# Editing an antibody against a Carnobacteriaceae heavy metal-binding domain protein

The surface this antibody Fv covered ran along a helix, acidic at one end and greasier at the other, and spread onto the neighboring strands and loops. It belonged to a heavy metal-binding domain-containing protein from Carnobacteriaceae, possibly a single domain of it. Every structure here, and every gain, loss or tie, was a computational estimate rather than a measurement.

Target sequence: MMLLTTTEHVVGYTIQKYCDVVFGEMMGFVEGLVDVAMDETELSDIREAAYLEMCMKASDLDANGIIGIRVHYQLLACGKVFVSCCGTAVKIEKA

Starting design: VH: EVQLQQSGAELVKPGASVKLSCKASGYTFTWYMMHWVKQRPGRGLEWIGRISPMFGRTKYNLKFKSKATLTVDKPSSTAYMQLSSLTSEDSAVYYCARSPPRYSNPPDYWGQGTTLTVSS VL: QAVVTQESALTTSPGETVTLTCRSSTGAVNKGYYYNWVQEKPRHLFTGLIGGTSSRFPGVPARFSGSLIGNKAALTITGAQTEDEAIYFCALSRNFTMVFGGGTKLTVL

Structure prediction before any mutation:
Amino acid sequence: MMLLTTTEHVVGYTIQKYCDVVFGEMMGFVEGLVDVAMDETELSDIREAAYLEMCMKASDLDANGIIGIRVHYQLLACGKVFVSCCGTAVKIEKA
Amino acid sequence: EVQLQQSGAELVKPGASVKLSCKASGYTFTWYMMHWVKQRPGRGLEWIGRISPMFGRTKYNLKFKSKATLTVDKPSSTAYMQLSSLTSEDSAVYYCARSPPRYSNPPDYWGQGTTLTVSS
Amino acid sequence: QAVVTQESALTTSPGETVTLTCRSSTGAVNKGYYYNWVQEKPRHLFTGLIGGTSSRFPGVPARFSGSLIGNKAALTITGAQTEDEAIYFCALSRNFTMVFGGGTKLTVL
Repeated sequence: MMLLTTTEHVVGYTIQKYCDVVFGEMMGFVEGLVDVAMDETELSDIREAAYLEMCMKASDLDANGIIGIRVHYQLLACGKVFVSCCGTAVKIEKA
Repeated sequence: EVQLQQSGAELVKPGASVKLSCKASGYTFTWYMMHWVKQRPGRGLEWIGRISPMFGRTKYNLKFKSKATLTVDKPSSTAYMQLSSLTSEDSAVYYCARSPPRYSNPPDYWGQGTTLTVSS
Repeated sequence: QAVVTQESALTTSPGETVTLTCRSSTGAVNKGYYYNWVQEKPRHLFTGLIGGTSSRFPGVPARFSGSLIGNKAALTITGAQTEDEAIYFCALSRNFTMVFGGGTKLTVL
């Protein structure tokens, strides 16, 4: 399981390796299809897809954690939204 | 190989609830979205909703919001759909289907379907 | 409410090129909606063919291609084969949601 945090450290774990900076990026729309439930935000879905892409890239580097995660949102023309997340892929072990 | 193994056929009475299962194998369960789709003879396919197994977040077709509840069990790589307050209109074949996390992709692999019959 | 419309049936012959079409009631071919194609063979054998309007999934034969033609999405089978006899569903998608068309039954004689 990939451990995700915005912090630089994980309590109870030590960093064994700094693998690389990883990114997840997703383009989506602020409006979805008309027929879906309105209690969920389109931005959350797009952000989570970007997170998942970042996790897959970290897994390709044999990482089991991503630290220092930052998320950026950019509104574009015609209702498009760009979501970018980044972090440092690391190998961690329980201390 | 990717497999989605669905639970067996169900025969239930109106007003009851049923919980259908879909066990995934051959891939990392949490990296793919899981969709549920309804098929009635001659009526094509209806998208019910989807769940992100990694985050537990759901999105429903408004038509099914009060009918279906989607959940997952990560340790067993199993997705569930509960259907409530069953009527004859709920008699159908129900499929689980996975999709890559890109929002533009349809389901690539489908389960074999579970037949639900709601009868007095 | 989006409505996705497909031909109900088409007939072709082995070796011929056939094009199935798909139109959305939104008319939004160029407005950030994606058209996807799914094949149903007998005994409920469903397979994704095309995602993102034009991208084939791995393992899908090269004779299948997706495109936009005017205000419609199109699935083209170049050199149809007898095993291509199936029902083809178009799905309009955006942000992890989808709406299916009624399906086109393709007969290959």

Numbering is sequential along each chain, and antibody residues are labeled heavy or light. Each design was compared with the parent, the best design up to that point.

## Heavy R57E

Heavy R57E, in CDR-H2, was computed to be unfavorable. The arginine had formed salt bridges with target Asp45 and Glu48. Glutamate found a new partner in target Arg47 but sat close to both acids, and that repulsion probably outweighed the gain.

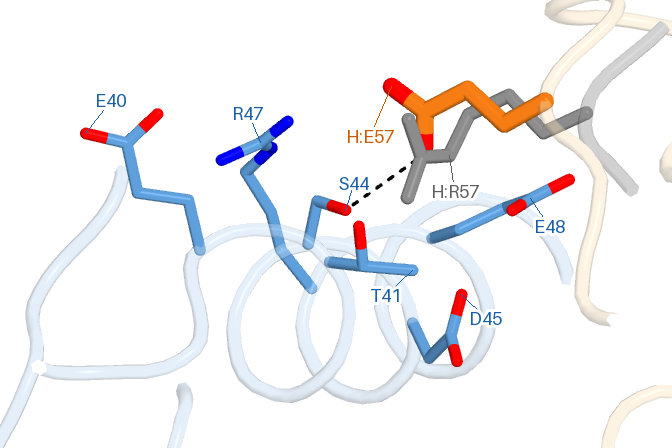
Heavy R57E near target Asp45, Arg47 and Glu48, with the old side chain gray, the new one orange and target residues blue. Throughout, dashed lines are the polar contacts of just the one model drawn; a bond that most other predictions lack is treated as absent in the text.

## Heavy R102A

In CDR-H3, heavy R102A was computed to be neutral. Alanine gave up a salt bridge to target Glu53 and a hydrogen bond to the backbone of target Glu25, and only grazed target Met26. Those bonds were apparently dispensable, or were offset by a new one from light Arg94 to the backbone of target Glu31.

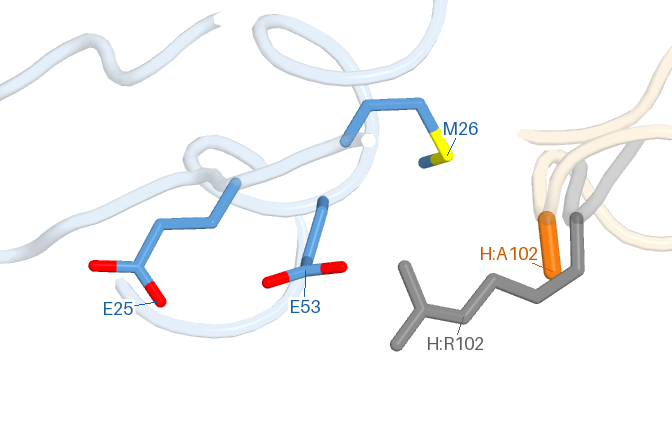
Heavy R102A with target Glu25, Met26 and Glu53.

## Heavy T30K

The computed effect of heavy T30K was negligible. This CDR-H1 threonine had just brushed target Leu52. Lysine also reached target Met1 and Met2, but only faintly, as expected of a position on the rim.

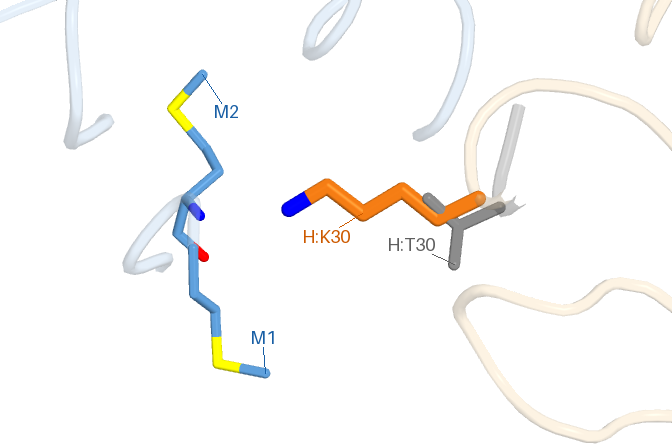
Heavy T30K beside target Met1 and Met2.

## Light Y33H

Light Y33H, in CDR-L1, also came out about even. The tyrosine's faint contact with target Leu33 disappeared and the modelled pose shifted, suggesting that the ring contributed little in this parent.

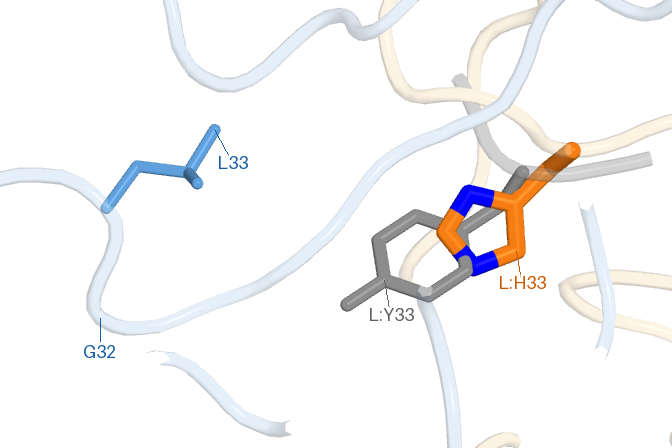
Light Y33H near target Gly32 and Leu33.

## Light G32M

Next door, light G32M made no clear computed difference. Methionine rested against target Phe29 and Cys78, where glycine had only skimmed Phe29. The contacts do not explain why the added packing went unrewarded.

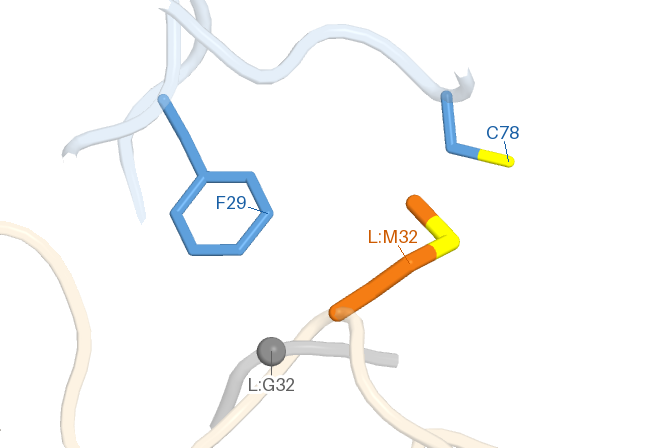
Light G32M with target Phe29 and Cys78.

## Light K31E

Light K31E was computed to be favorable, and this design became the parent. The CDR-L1 lysine had hardly reached target Phe29. Glutamate lay against that ring and formed a salt bridge with target Lys80, so matching the local charge plausibly helped. Nearby, light Leu92 gained contact with target Leu33.

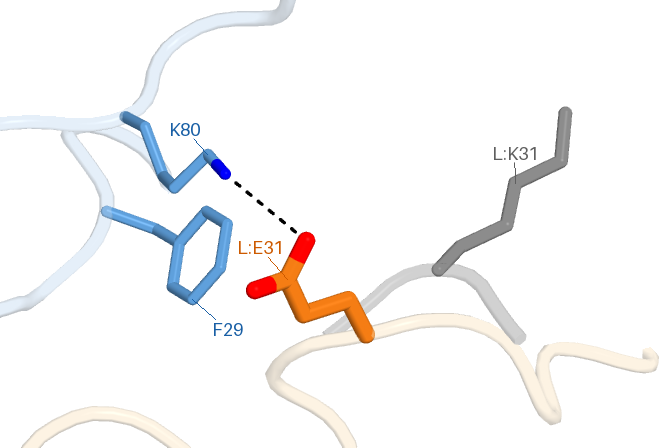
Light K31E with target Phe29 and Lys80.

## Heavy W31F, heavy S52T and light R94K

Together, heavy W31F, heavy S52T and light R94K were computed to be favorable, and all three were carried forward. In CDR-H1, phenylalanine kept the tryptophan's contacts with target Met56 and Ser59 and added Met2 and Cys55. The CDR-H2 threonine lightly touched target Leu52 as well as Glu48. The CDR-L3 lysine reproduced the arginine's contacts with target Phe29, Glu31, Gly32 and Leu33. A smaller ring may have fitted the sulfur-rich patch better, but no edit could be credited alone.

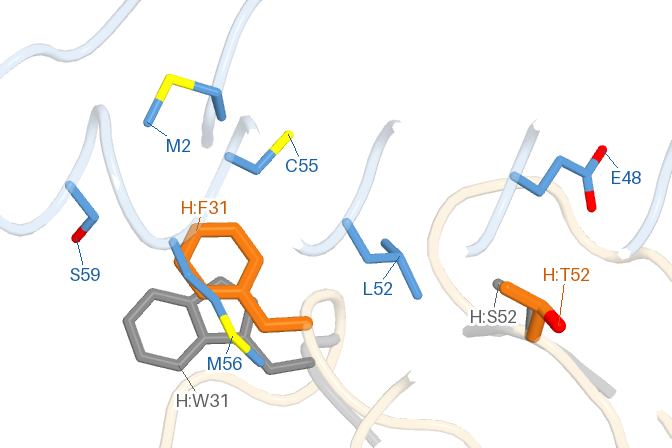
Heavy W31F and S52T with target Met2, Glu48, Leu52, Cys55, Met56 and Ser59.

## Heavy M33Y

Heavy M33Y proved neutral in the computation. The CDR-H1 methionine had grazed target Ala49, whereas tyrosine pressed against target Leu52. However, heavy Tyr60 and Leu62 lost their backbone hydrogen bonds to target Ala37 and Asp35, perhaps canceling any benefit.

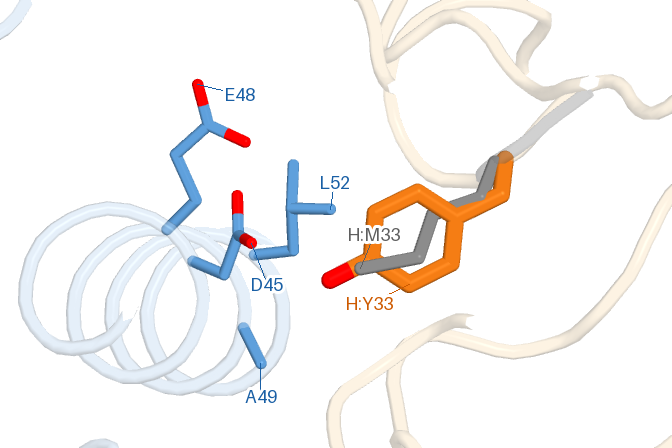
Heavy M33Y among target Asp45, Glu48, Ala49 and Leu52.

## Heavy F31Q, heavy P101A and light Y33S

The combination of heavy F31Q, heavy P101A and light Y33S was computed to be strongly unfavorable. Glutamine kept only target Met56 from the phenylalanine's patch. The CDR-H3 alanine held target Leu52 but lost Met56, and serine let go of target Leu33, which the tyrosine had by then settled against. Lost hydrophobic packing was the likely cause, though the blame could not be divided.

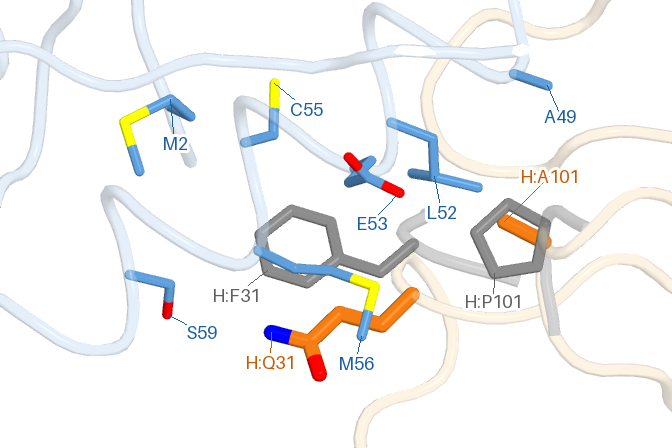
Heavy F31Q and P101A with target Met2, Leu52, Cys55, Met56 and Ser59.

## Heavy M54Q

On its own, heavy M54Q was computed to be highly unfavorable. This CDR-H2 methionine had nestled against target Leu52 and Cys55, and glutamine retained only Leu52. A polar amide probably suited the greasy spot poorly. Heavy Lys59 also lost its hold on target Val36 and Glu42.

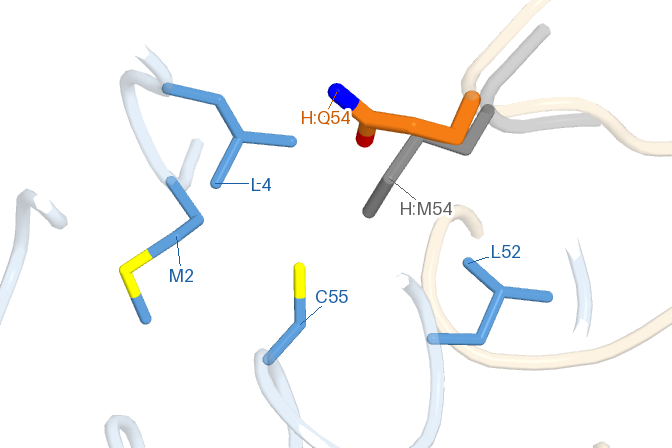
Heavy M54Q with target Met2, Leu4, Leu52 and Cys55.

## Light T97R

For light T97R, in CDR-L3, the computed outcome was unfavorable. Threonine had sat against target Val36, while arginine found no lasting contact. The heavy chain's backbone bonds to target Asp35 and Ala37 vanished too, suggesting that the long, charged side chain fitted badly beside this loop.

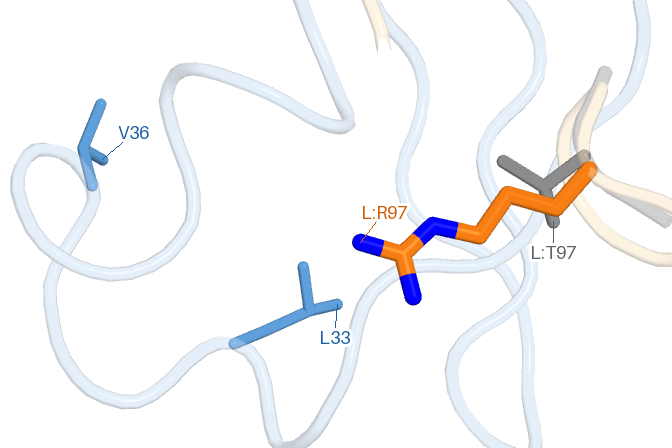
Light T97R near target Leu33 and Val36.

## Light Y34T

Light Y34T was computed to be favorable and gave the next parent. Neither side chain at this CDR-L1 position made steady contact with the target, so the effect was presumably indirect. Heavy Lys59 gained a salt bridge to target Asp39 and heavy Pro101 met target Ala49, although contacts with target Ser44 and Met26 were lost.

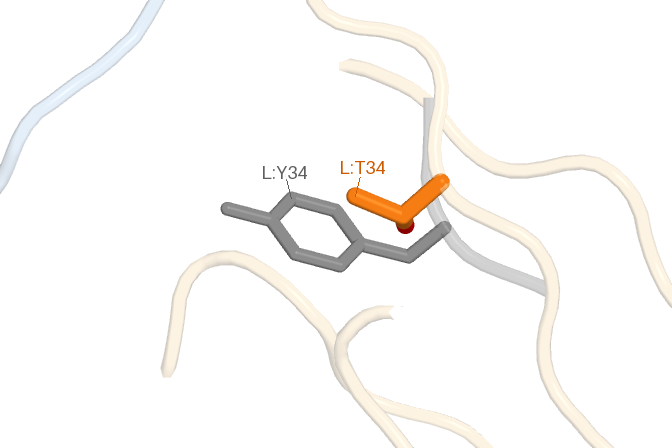
Light Y34T, with no target residue close enough to be drawn.

## Heavy M54Q on the new parent

Repeated in this background, heavy M54Q was computed to be unfavorable, though less severely. Glutamine now formed a hydrogen bond with the backbone of target Met2 and kept Leu52, but again lost Cys55. The polar bond apparently could not replace methionine's packing.

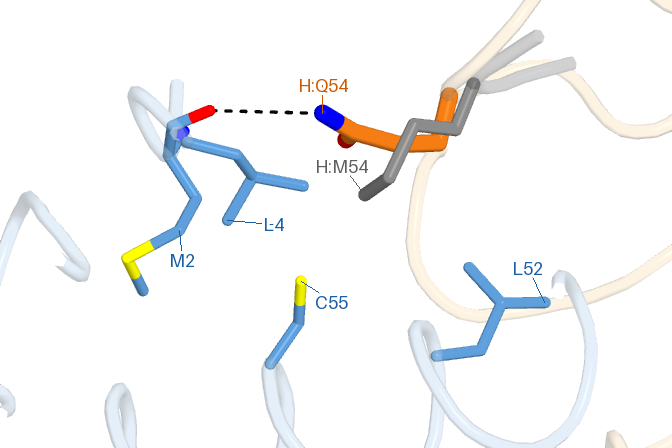
Heavy M54Q in the new parent, with target Met2, Leu4, Leu52 and Cys55.

## Heavy Y103F

The computation found heavy Y103F unfavorable. The CDR-H3 tyrosine had lain across target Met27, Gly28 and Phe29, while phenylalanine reached only Phe29. The hydroxyl may have extended or positioned the ring along this strand. The salt bridge from heavy Lys59 to target Asp39 was also lost.

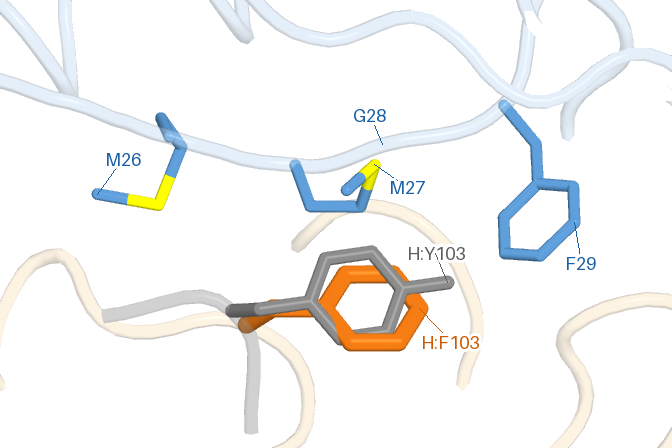
Heavy Y103F along target Met26, Met27, Gly28 and Phe29.

## Heavy P107L

Heavy P107L was computed to be unfavorable, although neither residue steadily touched the target. Heavy Lys59 again lost target Asp39. Proline restricts the backbone and may have helped shape CDR-H3, but the contacts could not establish that.

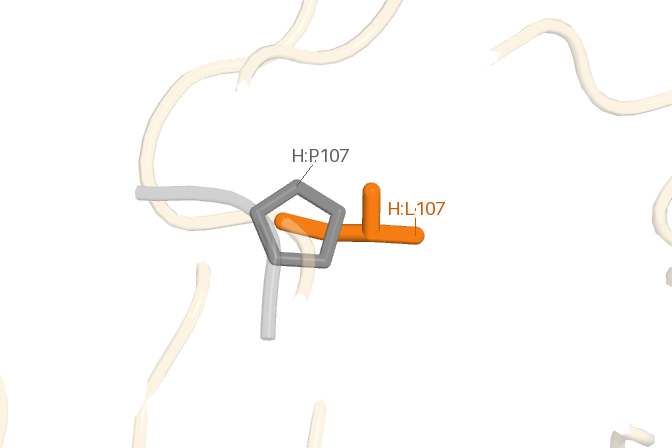
Heavy P107L, with no target residue near enough to be shown.

## Heavy M54Q, R102K and P107L

Combining heavy M54Q, R102K and P107L was computed to be very unfavorable. Glutamine once more lost target Cys55, lysine skimmed target Met26 just as arginine had, and leucine stayed clear of the target. M54Q and P107L had each been unfavorable alone, so their costs may have added up. The lysine's share was unknown.

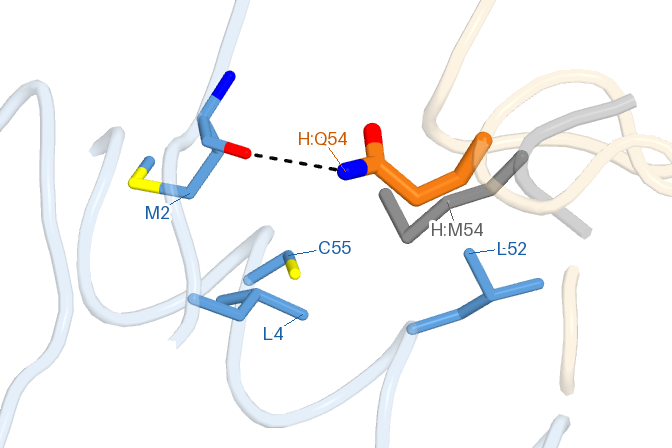
Heavy M54Q, from the combined design, with target Met2, Leu4, Leu52 and Cys55.

## Heavy T30I, F55V and R57K

Heavy T30I, F55V and R57K were jointly computed to be strongly unfavorable. Isoleucine, like threonine, only brushed target Leu52. In CDR-H2, valine lost the phenylalanine's packing against target Glu48 and Tyr51, and lysine traded both salt bridges, to target Asp45 and Glu48, for a hydrogen bond to Ser44. Keeping the positive charge had not kept the contacts. Either CDR-H2 loss, or both, could explain the result.

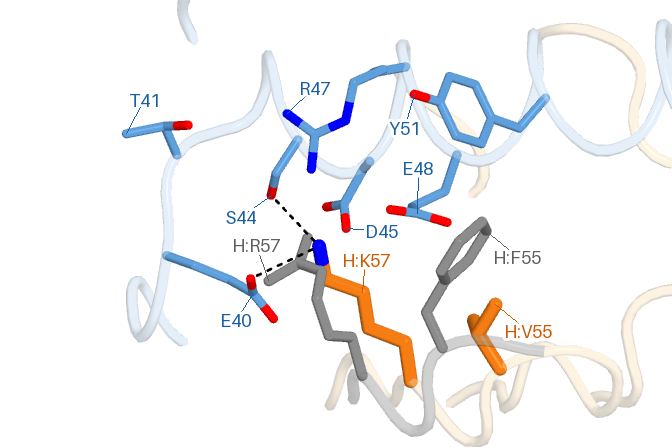
Heavy F55V and R57K with target Ser44, Asp45, Glu48 and Tyr51.

## What the predictions favor on this target

The best design was the one that introduced light Y34T, which also carried light K31E and R94K and heavy W31F and S52T. It was computed to be far more favorable than the start, with a confidently predicted interface, though whether it binds is unknown.

Final design: VH: EVQLQQSGAELVKPGASVKLSCKASGYTFTFYMMHWVKQRPGRGLEWIGRITPMFGRTKYNLKFKSKATLTVDKPSSTAYMQLSSLTSEDSAVYYCARSPPRYSNPPDYWGQGTTLTVSS VL: QAVVTQESALTTSPGETVTLTCRSSTGAVNEGYTYNWVQEKPRHLFTGLIGGTSSRFPGVPARFSGSLIGNKAALTITGAQTEDEAIYFCALSKNFTMVFGGGTKLTVL

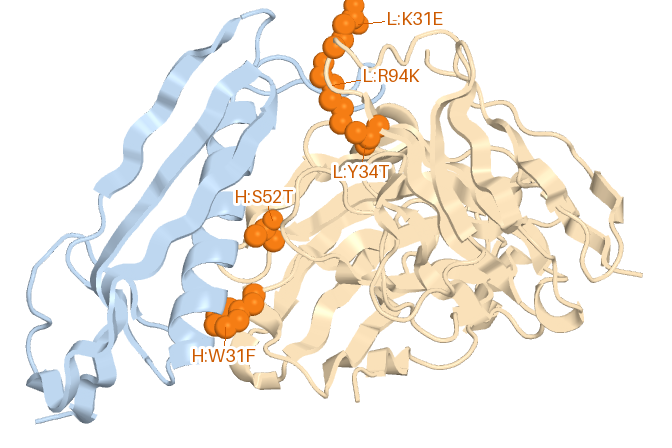
The final complex, with the target pale blue, the binder pale orange and the side chains that differ from the start as orange spheres.

At the acidic end of the helix, the predictions favored positive charge. Heavy Arg50, Arg57 and Lys59 all paired with target Asp45, with Arg57 also reaching Glu48 and Lys59 reaching Asp39 and Glu42. Charge preference was local, since glutamate was favored at light 31, although its bridge to target Lys80 did not persist in the final model.

Around target Leu52, Cys55 and Met56, they favored nonpolar side chains: heavy Phe31, Met54 and Pro101, with heavy Phe55 against target Tyr51. Methionine at heavy 54 had the most direct support. Tyrosine at heavy 103 suited the strand leading to target Phe29, light Lys94 and Phe96 added packing nearby, and compact light Thr97 suited target Val36. Away from direct contact, threonine was preferred at light 34 and proline at heavy 107.

The predictions argued against an acid at heavy 57, glutamine at heavy 54, arginine at light 97, loss of the hydroxyl at heavy 103, and shrinking several hydrophobic contacts at once. Extra contacts at heavy 30, heavy 33 and light 32 brought no computed benefit.